A lone tyrosine sits on a loop in the binding site of this target, an acylphosphatase from Roseibacillus, beside a helical surface rich in acidic side chains. The binder is a 91-residue minibinder.

Target sequence: MIARQTIFEGRVQGVGFRYSCKELAKGYDLTGSVENLPDGTVRLILQGEAHEIDEYLQDLSEESALAHHIKGSLTTPVEVDENRIGFLILK

Starting binder sequence: SGAVLANAQMARTRAQAEARVAKYTRILASGKAKSEAALKKAEYLLEAALDRFEAKVERSRGKLSEENQEIGDELIEKMQKILEKIRELLQ

Predicted structure:
Amino acid sequence: MIARQTIFEGRVQGVGFRYSCKELAKGYDLTGSVENLPDGTVRLILQGEAHEIDEYLQDLSEESALAHHIKGSLTTPVEVDENRIGFLILK
Amino acid sequence: SGAVLANAQMARTRAQAEARVAKYTRILASGKAKSEAALKKAEYLLEAALDRFEAKVERSRGKLSEENQEIGDELIEKMQKILEKIRELLQ
């Protein structure tokens, strides 16, 4: 069990990106959250096995309807939150 | 470059599918009690993973090496067998 943060840059706010992240997450054994940041980026937190996180991020960036909106991303490790349940859209 | 890309992507996708096959094979072989809720979640997640894997194999079918084609078909069969066993336990 690990946790990773990905910061997405591009046309990622106001286009249904957070909703798409939540819908995509339903098919993976992951918990996490997605949130718009004040600087116009989106923060995605994914928690689970590394191969689940890797496949999720690959599918989001390569095969989702919103892939062309992503101009850049940066994934870094973060601490696991043992109390996390489900996948939440944060404000 | 199309065939090279497809076979490289298949190597990553194969590893992800192999990890799932191993996980659910261990869970079913353990003999430990599994709740109905846990089995339903496993069924949903494994079916979603199988559907994604089948789609990826099908999109690449004409471009994959014989080895990758055979491995893809074998993993599909393994995931289908695991799903069948989960569904039997839910009856």
């Amino acid at each position: 069990m690990i946790a990773r943060q990905t910061i997405f840059e591009g046309r990622v706010q106001g286009v249904g990106f957070r909703y798409s992240c939540k819908e995509l997450a339903k098919g993976y054994d992951l918990t996490g959250s997605v949130e718009n940041l004040p600087d116009g980026t989106v923060r995605l937190i994914l928690q689970g096995e590394a191969h689940e996180i890797d496949e999720y991020l690959q599918d989001l960036s390569e095969e989702s309807a919103l892939a062309h909106h992503i101009k850049g991303s940066l994934t870094t490790p973060v601490e696991v939150d043992e109390n996390r349940i489900g996948f939440l859209i944060l404000k | 470059s199309g065939a090279v890309l497809a076979n490289a992507q298949m190597a990553r996708t194969r590893a992800q599918a192999e990890a799932r096959v191993a996980k659910y094979t261990r869970i079913l072989a353990s003999g430990k009690a599994k709740s109905e809720a846990a089995l339903k979640k496993a069924e949903y997640l494994l079916e979603a993973a199988l559907d994604r894997f089948e789609a990826k194999v099908e999109r690449s079918r004409g471009k994959l090496s014989e080895e990758n084609q055979e491995i893809g078909d074998e993993l599909i069969e393994k995931m289908q067998k695991i799903l069948e066993k989960i569904r039997e336990l839910l009856q």

All structures and binding effects come from computed models of the complex, not from measurement. Each variant is compared with the parent sequence, the best design up to that point.

## Variant 1

Predicted affinity following L45K, K56L and R59K turns out much lower. In helix 2 of the parent, L45 rests against target Y28 and D29, K56 forms salt bridges with target E55 and D59, and R59 has no steady partner. The variant finds no reliable pose, plausibly because it swaps nonpolar and charged side chains at positions suited to the originals.

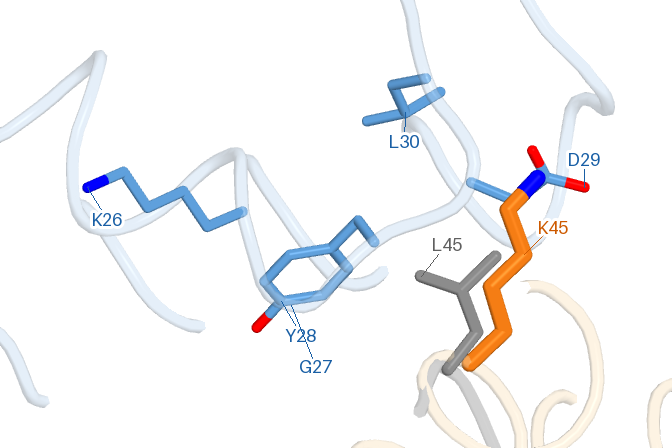
L45K overlaid on the parent pose near target Y28 and D29, with the old side chain gray, the new one orange and target residues blue. Dashes in these pictures mark polar contacts in a single prediction; a bond that most other predictions lack is treated as absent in the text.

## Variant 2

Modeling suggests that, upon R20K, R52H and R59Q, the binder loses affinity. K20 preserves the salt bridges to target E52 and E55, and position 59 stays unengaged. R52 had hydrogen-bonded to target Y28 and the G27 backbone, lain against Y28, and paired with E55 and D59. The shorter, largely neutral H52 instead hydrogen-bonds to target D29 and touches H51, in a different pose.

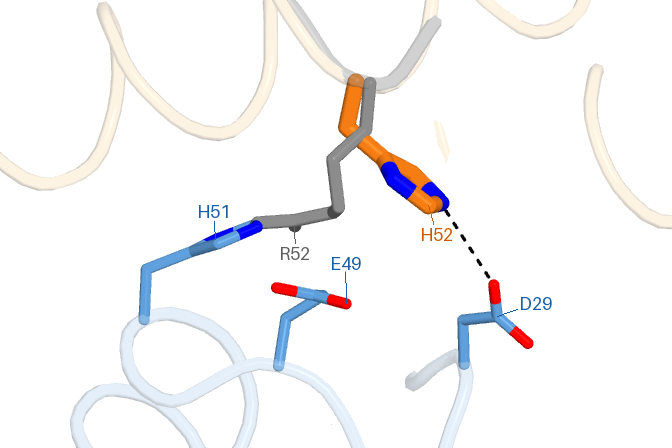
R52H near target D29, E49 and H51, with the parent overlaid on the new pose.

## Variant 3

When A19K and L45A are introduced, predicted binding is greatly weakened, and the binder has no dependable placement. Lysine may crowd target H51, which A19 in helix 1 lies against, while A45 offers little surface to target Y28 and D29.

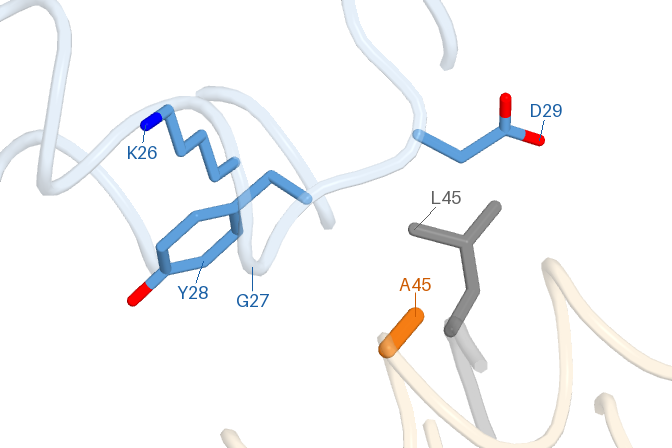
L45A beside target Y28 and D29.

## Variant 4

With R12Y and Q16N, affinity is estimated to be lower than the parent's. In helix 1, Y12 still contacts target Q58 but redirects its hydrogen bond from that residue to the backbone of D54. N16 only grazes target H51, E55 and Q58, whereas the longer glutamine sat against E55. Lost reach or lost positive charge could be responsible.

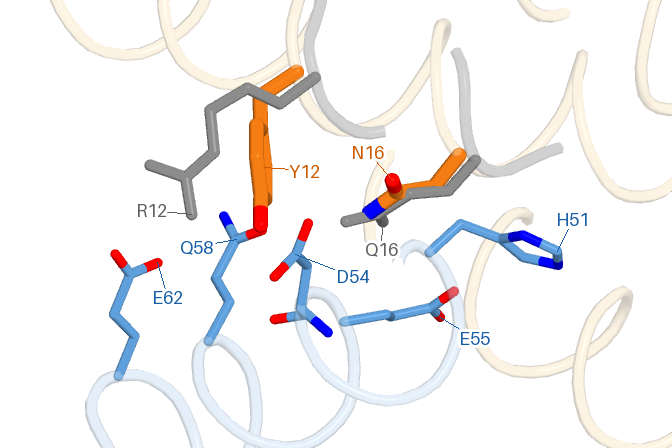
R12Y and Q16N near target D54, E55 and Q58.

## Variant 5

Computed affinity following R12Q and R52H falls sharply, and no credible complex emerges. The variant removes the arginine bonded to target Q58 and the one linking the Y28 loop to E55 and D59, probably a costly loss of charge against an acidic surface.

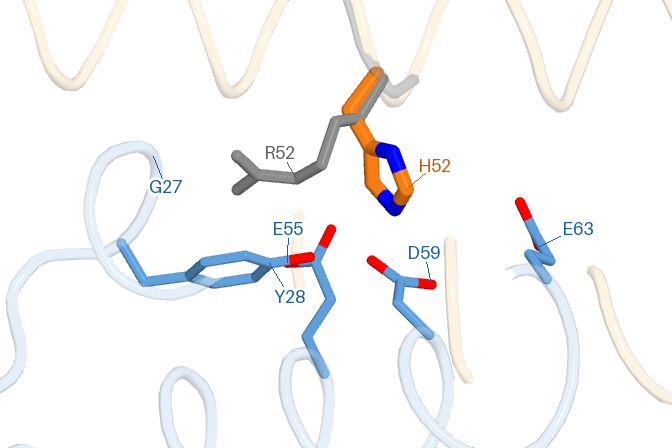
R52H overlaid on the parent pose near target Y28, E55 and D59.

## Variant 6

Modeling suggests that, upon Q16I and Y44F, the binder gains affinity. I16 lies against target E55 as glutamine did, and position 44 in helix 2 still only brushes target K26. Binder A48 loosens its contact with target G27. Both changes remove polar groups, which may ease burial, though the contacts do not explain the gain. This variant becomes the parent sequence.

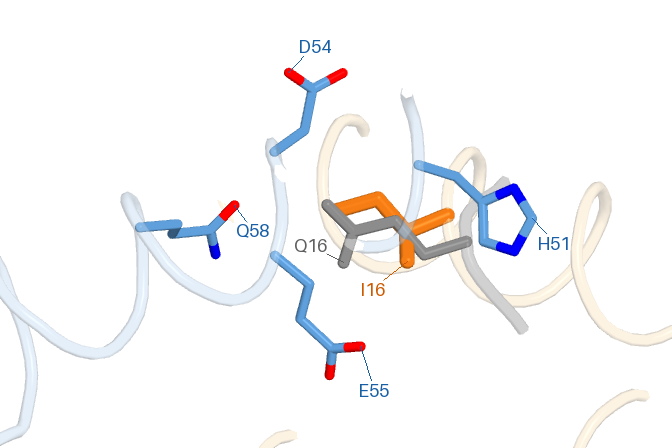
Q16I near target H51, E55 and Q58.

## Variant 7

When K41L and K56L are introduced, modeled binding is severely weakened, with no trustworthy pose. In helix 2 of the current parent, K41 pairs with target D29, and K56 with E55 and D59. Leucine cannot form these salt bridges, which likely accounts for the decline.

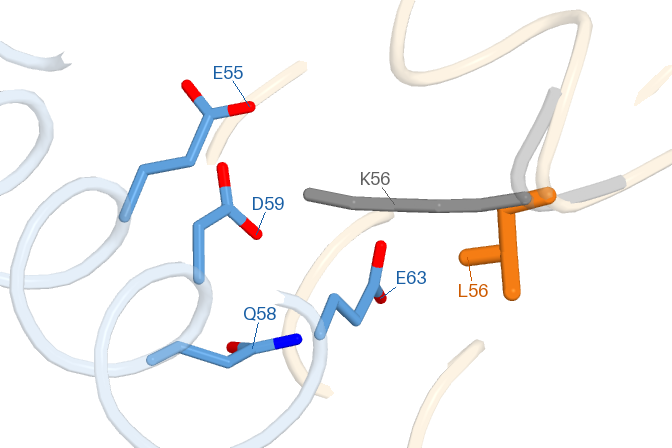
K56L overlaid on the parent pose near target E55 and D59.

## Variant 8

The affinity of the R12Q, R59Y variant is estimated to be far below the parent's. In this parent, R12 only skims target Q58, but R59 forms a salt bridge with target E63. Neutralizing both may weaken attraction to the acidic helix, and the pose becomes uncertain.

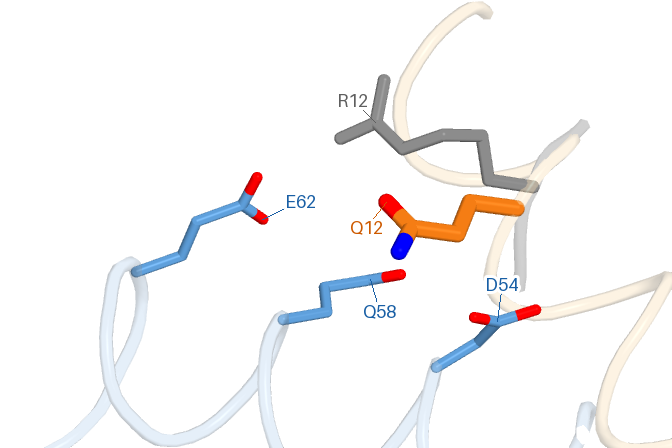
R12Q overlaid on the parent pose near target Q58 and E62.

## Variant 9

Predicted affinity following A48M, R52Q and R59K drops steeply, leaving no reliable arrangement. Q52 lacks the charge that engaged target E55 and D59, and methionine may be too large where A48 approaches target G27. K59 remains positive but has less reach toward target E63.

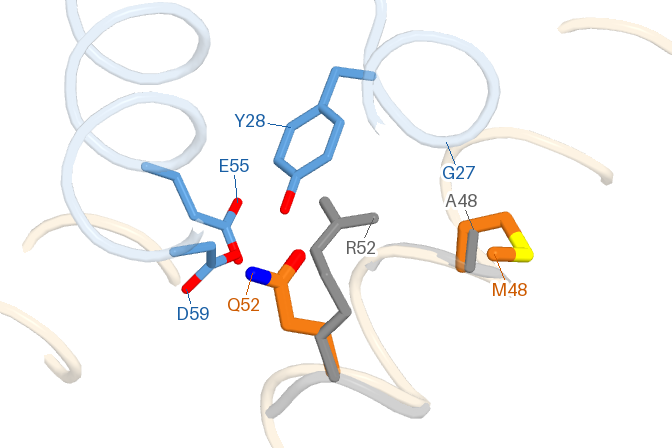
R52Q and A48M overlaid on the parent pose near target G27, Y28, E55 and D59.

## Variant 10

Modeling suggests that, upon G2S, F44R and Q69R, the binder loses much of its affinity. Position 2 in helix 1 and position 69 in helix 3 have no steady target contact before or after. R44 gains a hydrogen bond to the backbone of target K26, which phenylalanine merely brushed. Repulsion from that lysine is conceivable, but the contacts leave the loss unexplained.

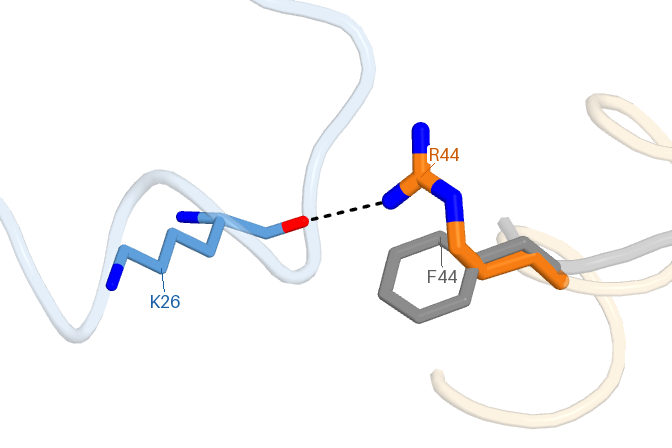
F44R beside target K26.

## Variant 11

When A19K and R20N are introduced, predicted binding is much weaker and the pose is unresolved. Unlike the earlier K20, asparagine cannot preserve the salt bridges to target E52 and E55. K19 again places a long side chain where alanine meets target H51.

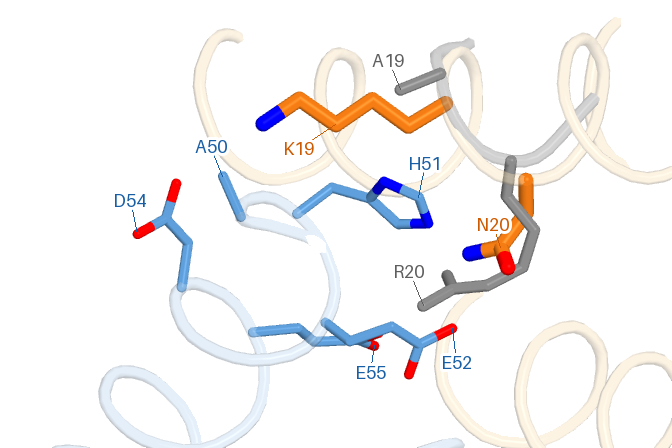
A19K and R20N overlaid on the parent pose near target H51, E52 and E55.

## Variant 12

With T13Q, L45R and R52K, affinity is estimated to be far lower, and the binder does not settle on the target. T13 in helix 1 has only marginal contact with target Q58, so the likelier causes are the changes to L45 and R52, which both lie against target Y28.

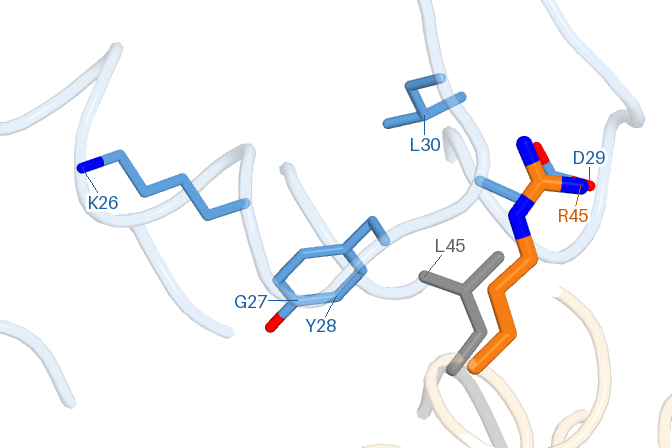
L45R overlaid on the parent pose near target Y28 and D29.

## Variant 13

Computed affinity following K23R and R52K turns out much lower, with no dependable pose. In helix 1 of the parent, K23 pairs with target D29 and E49. Both changes conserve charge, so shape appears to matter. Lysine lacks the flat guanidinium group that may let R52 bridge the target's loop and helix, though the bulkier R23 could also contribute.

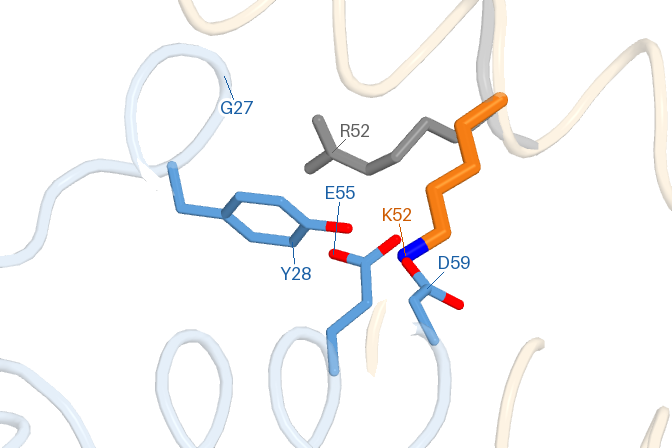
R52K overlaid on the parent pose near target G27, Y28, E55 and D59.

## Variant 14

Modeling suggests that, upon R12E, I16V and R59A, the binder suffers a large loss of affinity and has no convincing placement. E12 brings negative charge toward an acidic surface, V16 offers less bulk against target E55, and A59 cannot pair with target E63.

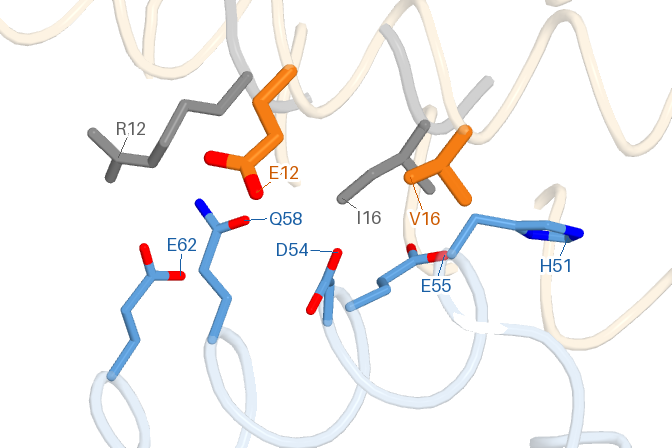
I16V and R12E near target E55, Q58 and E62.

## Variant 15

When A19F and F44Y are introduced, predicted binding is greatly weakened and no clear pose remains. Y44, near target K26, was compatible with a bound pose in the starting design. The likelier problem is therefore a bulky ring where A19 fits against target H51.

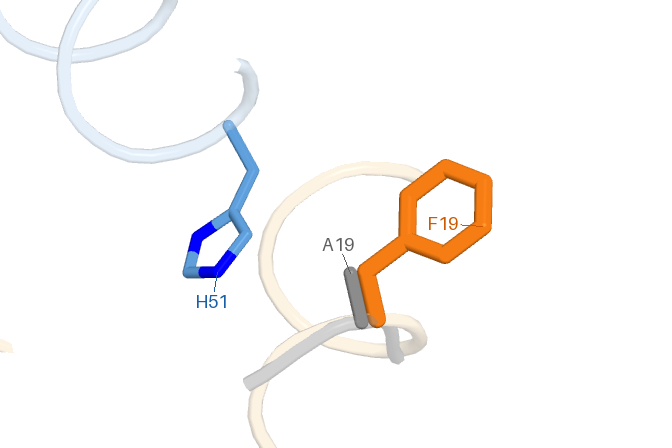
A19F beside target H51.

## Variant 16

The affinity of the R12K, L45V, K56I variant is estimated to be far lower, and its placement is uncertain. K12 keeps its charge near target Q58, but V45 may be too short to cover target Y28 and D29, and I56 forfeits the salt bridges to target E55 and D59.

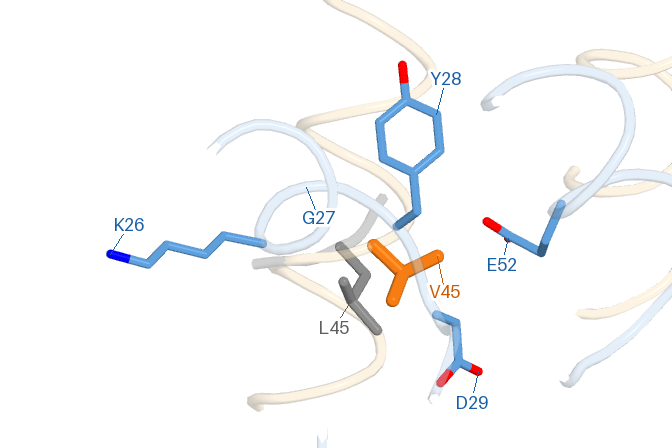
L45V overlaid on the parent pose near target Y28 and D29.

## Variant 17

Predicted affinity following Q9K, T13N and Q69R turns out higher. In helix 1, K9 and N13 only graze target E62 and Q58, respectively, as their predecessors did, and R69 has no steady partner. Binder R12 regains close contact with target Q58. Added positive charge may suit the acidic site, but no single change can be credited. This variant becomes the parent sequence.

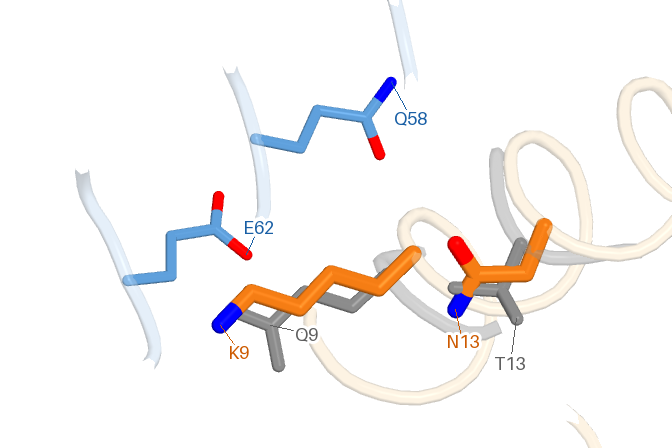
T13N and Q9K near target Q58 and E62.

## Variant 18

Modeling suggests that, upon A8Q, E47S and R59K, the binder roughly retains its affinity. Position 8 in helix 1 and position 47 in helix 2 make no steady target contact in either form. K59 loses the salt bridge to target E63, which appears dispensable here. The parent sequence is kept.

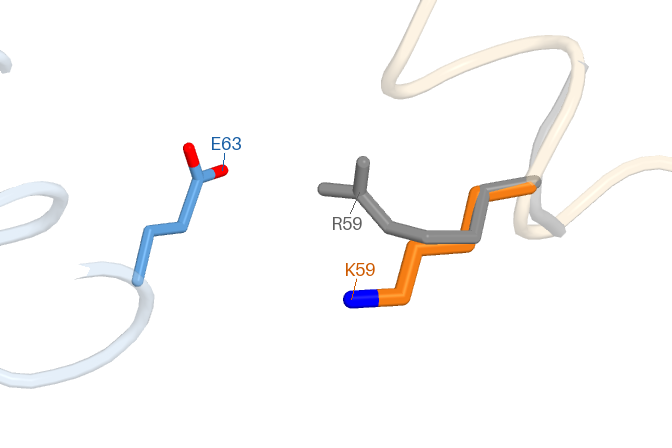
R59K near target E63.

## Final design

The best design is variant 17, which carries Q9K, T13N, Q16I, Y44F and Q69R. It has a confidently modeled interface and is predicted to bind far better than the starting design.

Final binder sequence: SGAVLANAKMARNRAIAEARVAKYTRILASGKAKSEAALKKAEFLLEAALDRFEAKVERSRGKLSEENREIGDELIEKMQKILEKIRELLQ

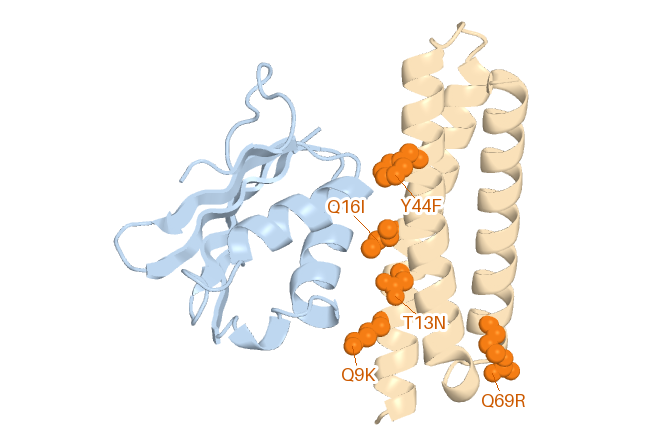
The final complex, with the target pale blue, the binder pale orange and side chains that differ from the start as orange spheres.

## What the target favors

The predictions favor a positively charged binder face. At its center, R52 hydrogen-bonds to the target G27 backbone, lies against Y28, and pairs with E55 and D59. Around it, binder K56 pairs with target E55 and D59, R20 with E52 and E55, and K23 and K41 with D29, while R12 engages Q58 and E62. Binder R59 reaches target E63, though lysine appears tolerable at that position.

Nonpolar contacts favor a close match in size: binder L45 against target Y28 and D29, I16 against E55, and the small A19 against H51. The models argue against replacing R52 or L45, enlarging A19, putting a hydrophobic residue at 56, or removing positive charge from the interface. Added charge is not always rewarded, as the variants containing K19, R44 or R45 show. Because every variant combines changes, these position-level preferences remain inferences.